# Designing a minibinder against an Actinoplanes ECF sigma factor

A surface that mixes aliphatic and aromatic side chains with arginines poses a chemical problem: a binder must cover the greasy parts without leaving charges stranded away from water. Here that surface belonged to an ECF-subfamily RNA polymerase sigma-70 factor from Actinoplanes, and the binder was a helical protein of 86 residues. All structures and outcomes below were computed, and none was measured.

Target sequence, possibly a single domain: MTSEEHFRRLHDAAYTDLMRFVRRRVPDDEVDDIVSTVFMIAWRRLGELPGDAVPWLFGVARNVMAAQSRTRNRHAVVDVRMVSDDRAPGVVARIDLVRAWWTLSAADHEVLALVAFDGLTDTQAATVLGCRPTTYRMRLSRARRRLRDAMSQPAPRPAPSWSPA

Starting binder: MSREAIEVVIEAIRRYLERDYPELSEETDDFIERLEDAAETNKSNLAILLVFLLSGDPKAYEAVREALRENGIDPEEFFREVAEEL

A model of the two together, with the target as the first chain:
Amino acid sequence: MTSEEHFRRLHDAAYTDLMRFVRRRVPDDEVDDIVSTVFMIAWRRLGELPGDAVPWLFGVARNVMAAQSRTRNRHAVVDVRMVSDDRAPGVVARIDLVRAWWTLSAADHEVLALVAFDGLTDTQAATVLGCRPTTYRMRLSRARRRLRDAMSQPAPRPAPSWSPA
Amino acid sequence: MSREAIEVVIEAIRRYLERDYPELSEETDDFIERLEDAAETNKSNLAILLVFLLSGDPKAYEAVREALRENGIDPEEFFREVAEEL
């Protein structure tokens, strides 16, 4: 199989998954440039591709997005800061669920997103992060526990507001 | 989380996103596909996705609660089960 045939098969097999992976992490107007850069890198390093190339490509994309974020002084992962606010009393318990995701760090978000949003196995996600699967599983377990704990506790906020009439 | 409750919730989310974000149809389809896949393969991943969506969208949260109540399912019990699946 020629290098051109190998690259074409890789591109056809991985393009949609890579596009979705990148689109979830950067503004729409940056997606095409990042995807093109990733495939250019893959072409130059075609002889180094593992048998399961998609997680490898995601790892390359992660590095490209991090470099562009640093250049533009932007976060590589969308990190929406939640503004704490006091609502009607019935909302307090529901606020715990509503706020839980945003109490976690960007690192925890990344770990959770790889399995939940990108549908990767633990081994594939570890490839993306450049770590061992056991390291990824430990980080995933801790991120899940922190998310569970955030759901079990009231959001950080001022003392409960209630009107003594 | 029962299969019935999960189906009710996914449908409620789909209807909400299609109604309130009609311009994001591809994103909606992708997210619903993720929910459906997680529901079949990994309830922990399903819980993560649900917490993500509902954790910053009060309208999505209320749409899900209403759908559960309309189907005779206690929303607070369902959300407790979501936490247990994490």

Each variant was made from the best design so far, called the parent, and compared with it.

## 1. Leu54Lys + Ser55Ala

Leu54Lys + Ser55Ala made predicted affinity fall sharply. In the parent's third helix, Leu54 rested on target Leu97, while Ser55 touched target Val98 and Trp101 and hydrogen-bonded to the backbone of Leu97 and Trp101. The variant could not be placed reliably on the target. A charge beside Leu97 may have been costly, but the swaps were not separated.

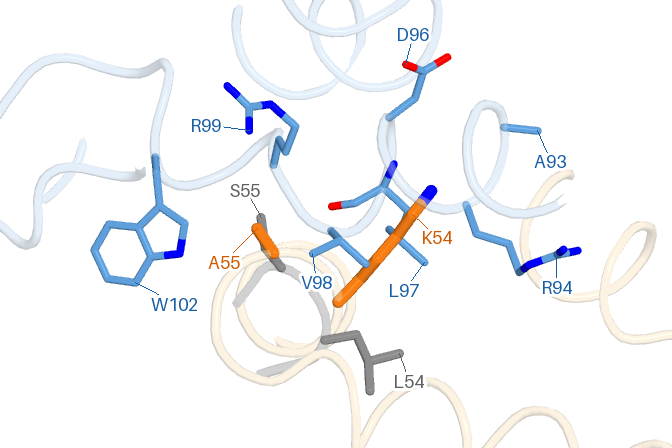
Ser55Ala and Leu54Lys, overlaid on the parent's pose near target Leu97 and Val98, with old side chains gray, new ones orange and target residues blue. Throughout, dashed lines are the polar contacts of just the one model drawn; the discussion ignores those that don't recur across predictions.

## 2. Asp30Tyr + Phe52Tyr

Asp30Tyr + Phe52Tyr was predicted to improve binding, and this variant became the parent. In the second helix, Asp30 had formed a salt bridge with target Arg24; tyrosine instead lay against Arg20 and hydrogen-bonded to the backbone of Phe117. Tyr52 kept phenylalanine's contacts with target Trp101 and Phe117. The changed contacts point toward position 30, although neither swap was tested alone.

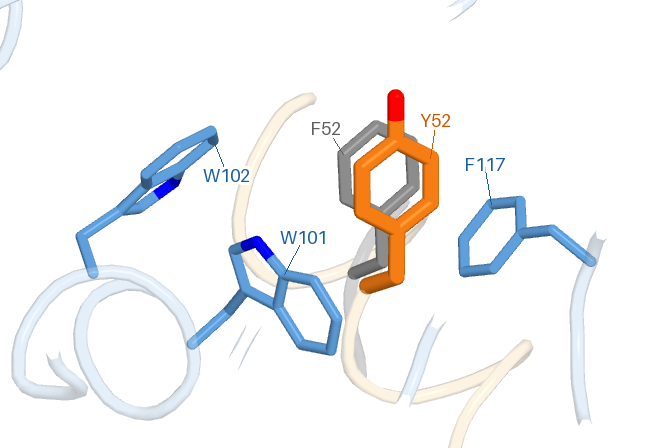
Phe52Tyr beside target Trp101, Trp102 and Phe117.

## 3. Tyr30Phe + Leu49Val + Leu54Phe

The calculation disfavored Tyr30Phe + Leu49Val + Leu54Phe. Phe30 still met target Arg20 but, lacking a hydroxyl, lost the bond to the Phe117 backbone. Val49 stayed on target Ala116 and Phe117, and Phe54 on Leu97, while binder Val51 lost Leu97. Either the missing bond or poorer packing could have been responsible.

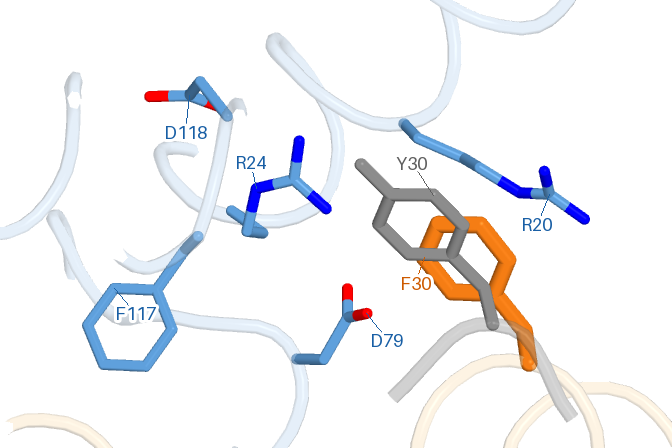
Tyr30Phe near target Arg20, Arg24 and Phe117.

## 4. Ala83Thr

Ala83Thr left predicted affinity about level, so the parent stayed. In the fifth helix, threonine retained alanine's contact with target Met151 but not its backbone hydrogen bond to Arg148. The binder shifted, and its residues 51, 54 and 55 lost contacts with target Leu97. These losses do not explain the unchanged outcome.

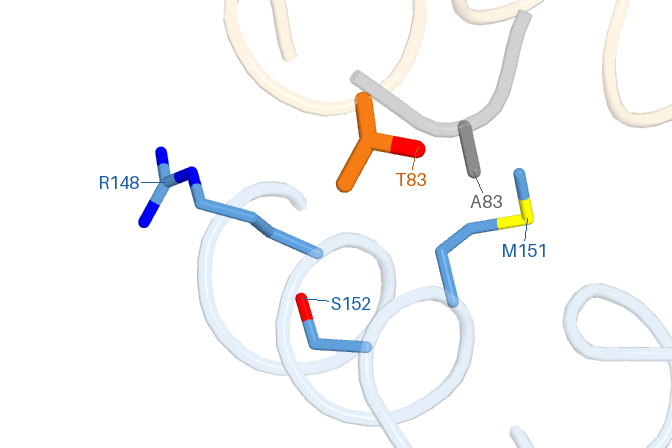
Ala83Thr beside target Arg148 and Met151.

## 5. Leu49Asn

Leu49Asn made little difference to predicted binding and was not kept. Leucine had covered target Ala116 and Phe117; asparagine still touched Phe117 and hydrogen-bonded to the Ala116 backbone. Elsewhere, binder Ile48 gained target Phe117 while Val51 lost target Leu147. Finding a partner for the amide may have offset the loss of hydrophobic surface.

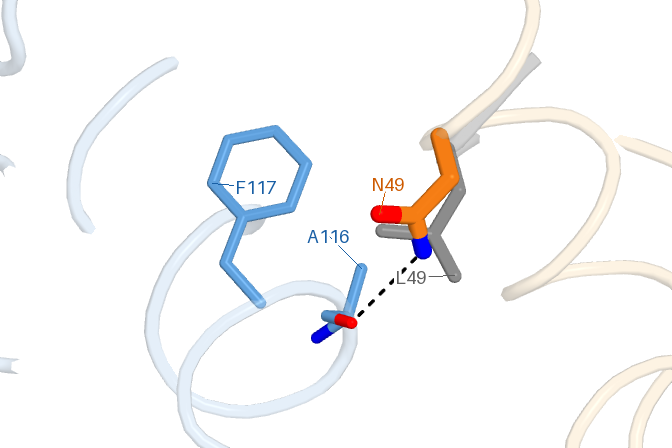
Leu49Asn against target Ala116 and Phe117.

## 6. Ser44Thr + Asn45His + Leu49Phe

Predicted affinity fell with Ser44Thr + Asn45His + Leu49Phe. Near the start of the third helix, Ser44 and Asn45 had both hydrogen-bonded to target Arg144. Thr44 merely touched that arginine, His45 moved from target Ala116 to Val115, and Phe49 kept only Phe117. Larger side chains may have fitted this stretch poorly, though no single swap could be blamed.

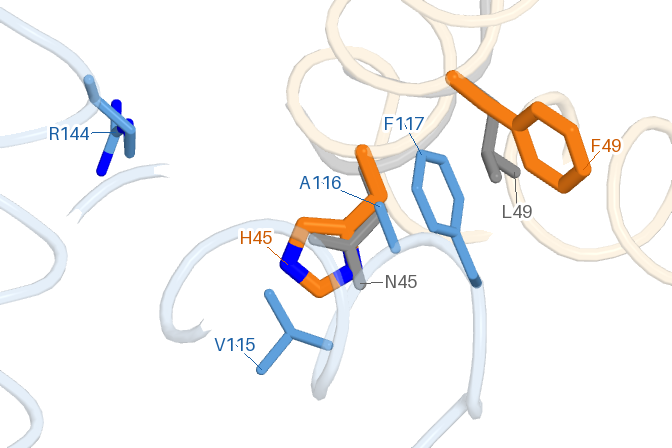
Asn45His and Leu49Phe near target Val115, Ala116, Phe117 and Arg144.

## 7. Asn42Gln + Ser44Thr + Leu86Asp

Asn42Gln + Ser44Thr + Leu86Asp was predicted to impair binding severely. The terminal Leu86 had lain against target Leu147 and Arg148, whereas aspartate only grazed Arg148. Gln42, in a loop, pressed closer to target Arg144, and Thr44 touched it without serine's hydrogen bond. The binder moved, and its Val51 lost target Leu147 and Met151. Uncovering that hydrophobic patch plausibly outweighed any attraction between aspartate and arginine.

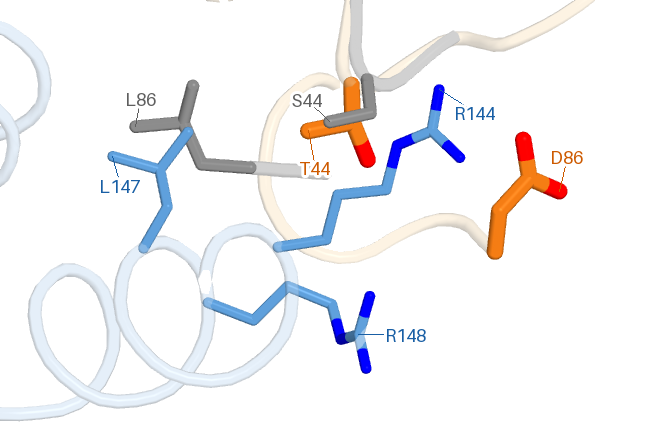
Leu86Asp and Ser44Thr near target Arg144, Leu147 and Arg148, with the parent overlaid on the new pose.

## 8. Ser44Ala + Val51Ile + Ser55Ala

The calculation favored Ser44Ala + Val51Ile + Ser55Ala, and all three swaps were carried forward. In a shifted pose, Ile51 held target Leu147 and Met151 and reached Trp101 in place of Leu97. Ala44 touched target Arg144, while Ala55 sat on Leu97 and Val98 and bonded through its backbone to Arg94.

Better nonpolar packing may have repaid the loss of the serines' hydrogen bonds. Ser55Ala had also been in variant 1, which makes Leu54Lys the likelier cause of that fall.

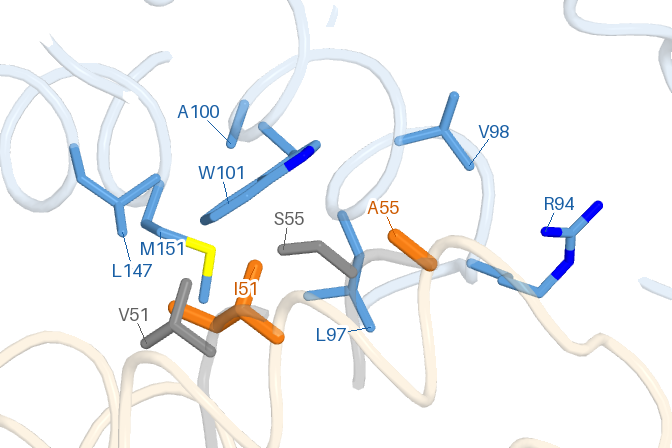
Ser55Ala and Val51Ile among target Leu97, Val98, Trp101, Leu147 and Met151.

## 9. Tyr52Gly

With Tyr52Gly, predicted affinity rose, giving a new parent. Tyrosine had packed against target Trp101 and Phe117; glycine scarcely reached them or Val78. As the pose adjusted, binder Ala55 gained target Trp101 and Tyr61 gained target Ile95, although Ala55 lost Arg94 and Leu97, and Tyr30 its bond to Phe117. Glycine usually destabilizes a helix, but removing the ring may have let this one seat better.

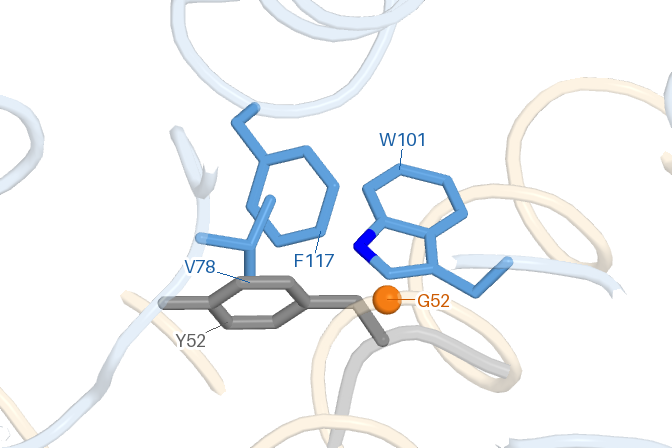
Tyr52Gly near target Val78, Trp101 and Phe117.

## 10. Glu27Phe + Tyr30Phe + Ile48Phe

Glu27Phe + Tyr30Phe + Ile48Phe was strongly disfavored by the calculation. In the parent, Glu27 had formed a salt bridge with target Arg20, Tyr30 had leaned on the same arginine, and Ile48 had nestled among target Trp101, Leu112 and Ala116. No dependable pose emerged for the variant. Crowding at position 48 and loss of the charge pair were both possible causes.

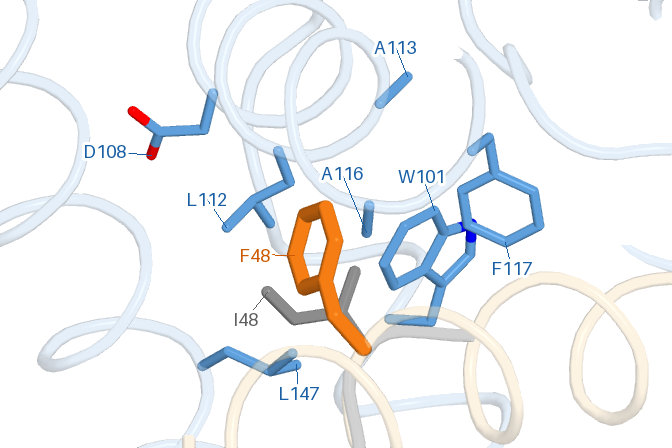
Ile48Phe, overlaid on the parent's pose, among target Trp101, Leu112 and Ala116.

## 11. Gly56Gln

Predicted binding held steady with Gly56Gln, and the parent was retained. Glycine, late in the third helix, had made no lasting target contact. Glutamine touched target Trp102 and hydrogen-bonded to the Val80 backbone. That bond may simply have replaced one to water.

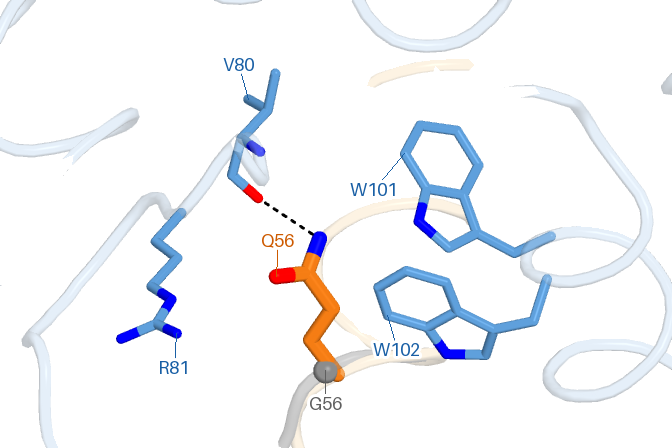
Gly56Gln beside target Val80 and Trp102.

## 12. Phe31Leu + Phe79His

Phe31Leu + Phe79His lowered predicted affinity. Phe31, in the second helix, had touched target Phe117, which leucine failed to hold. In the fifth helix, His79 kept target Leu97 and added Met151, but the pose shifted and binder Tyr61 exchanged target Ile95 for Arg94. The lost aromatic contact or the more polar ring among greasy residues could account for the fall.

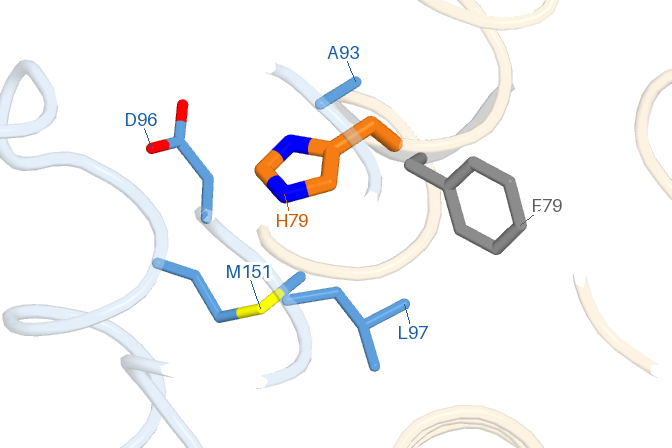
Phe79His near target Asp96, Leu97 and Met151.

## 13. Asn42Asp

The calculation was essentially indifferent to Asn42Asp, which was not adopted. Neither side chain at this loop position made steady contact with the target, so the added charge apparently found no partner.

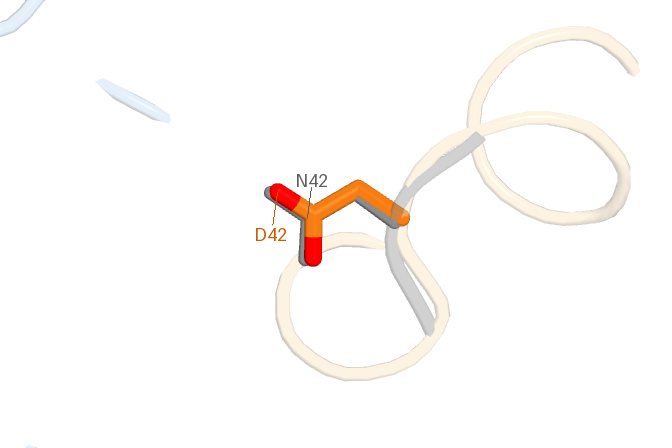
Asn42Asp, with no target residue close enough to be drawn.

## 14. Tyr30Lys + Ala44Gln

Predicted affinity dropped steeply after Tyr30Lys + Ala44Gln. Lys30 touched target Arg20 as tyrosine had, but brought a positive charge beside it. Gln44 pressed on target Arg144, which alanine had only brushed. The pose moved, and binder Arg34 lost its hydrogen bond to the target's Ala116 backbone. Repulsion was a likely contributor, though added bulk at position 44 may also have mattered.

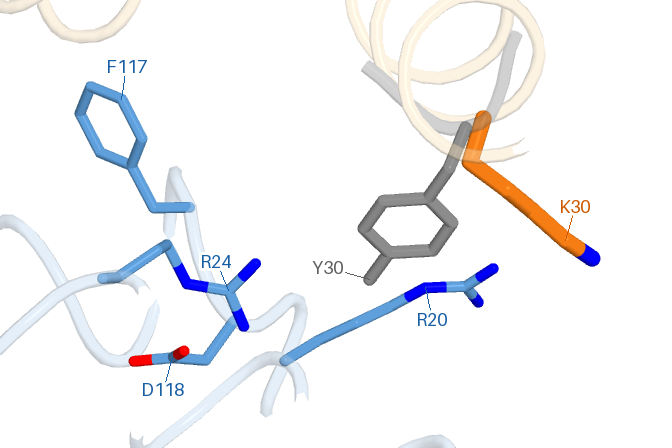
Tyr30Lys near target Arg20, Arg24 and Phe117.

## 15. Ile51Thr

Ile51Thr was predicted to impair binding. Isoleucine had spanned target Leu97, Trp101, Leu147 and Met151; threonine kept all but Met151. Both side chains are beta-branched, so this lone swap suggests that the pocket needed isoleucine's greater reach and nonpolar character.

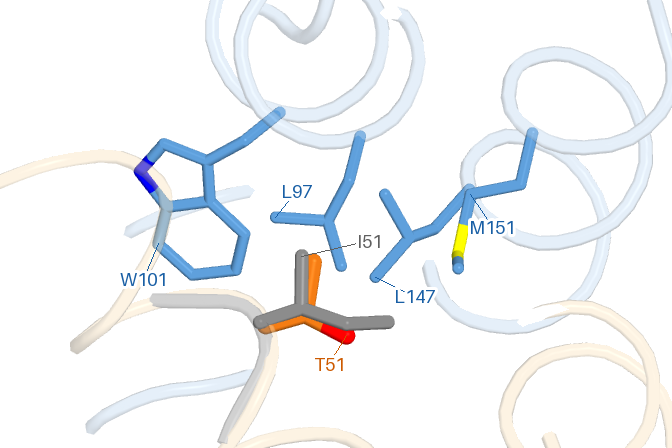
Ile51Thr among target Leu97, Trp101, Leu147 and Met151.

## 16. Asp37Glu + Gly56Gln

Asp37Glu + Gly56Gln brought no clear change in predicted affinity, and the parent stood. Neither acid at position 37, in the second helix, engaged the target steadily. Gln56 again bonded to the target's Val80 backbone and touched Trp102, now also Asp79. As in variant 11, these additions brought no evident benefit.

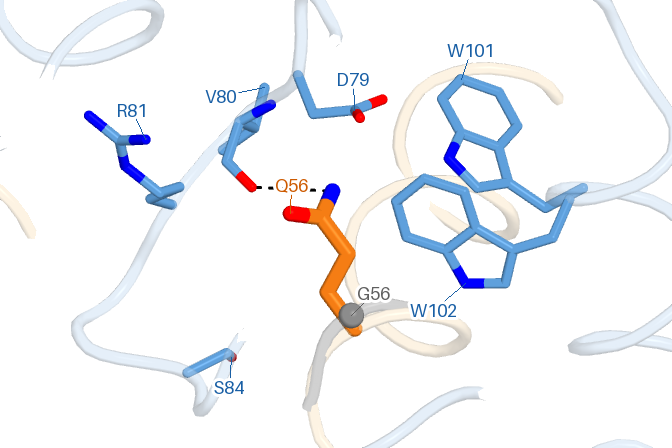
Gly56Gln near target Asp79, Val80 and Trp102.

## The best design

Variant 9 was the best overall, with a confidently modelled interface and predicted binding far better than the start's. It carried Asp30Tyr + Ser44Ala + Val51Ile + Phe52Gly + Ser55Ala, position 52 having passed through tyrosine.

Final binder: MSREAIEVVIEAIRRYLERDYPELSEETDYFIERLEDAAETNKANLAILLIGLLAGDPKAYEAVREALRENGIDPEEFFREVAEEL

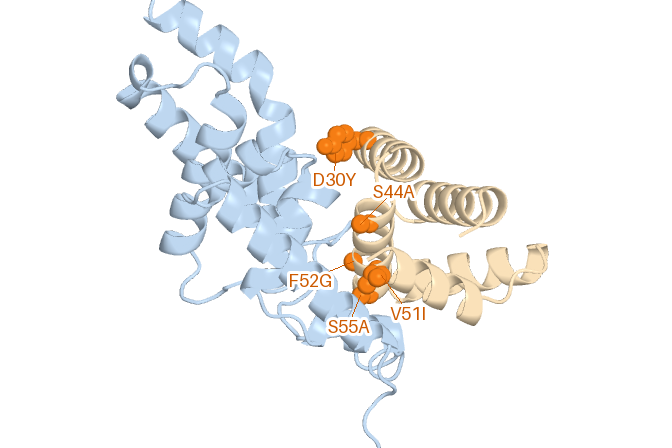
The final complex, with the target pale blue, the binder pale orange and side chains that differ from the start shown as orange spheres.

## What this target wants from a binder

The predictions favored a largely nonpolar third helix. Binder Ile51 occupied the pocket formed by target Leu97, Trp101, Leu147 and Met151, with Ile48 alongside on target Leu112 and Ala116. Small residues accompanied them: glycine at 52, supported by a lone swap, and alanines at 44 and 55, supported only as part of a group. Position 49 accepted leucine or asparagine.

Around this core, the favored design kept binder Leu54, Tyr61 and Phe79 on target Leu97, Leu86 on target Leu147, and Phe31 on target Phe117. Target Arg20 was met by an acid at binder position 27 and tyrosine at 30. Polar swaps at 37 and 56, or aspartate at 42, offered no predicted gain.

The clearest thing to avoid was a smaller, polar residue at 51. On evidence from combined swaps only, the predictions also disfavored charges at 54 and 86, lysine at 30, and added bulk at 44 and 48.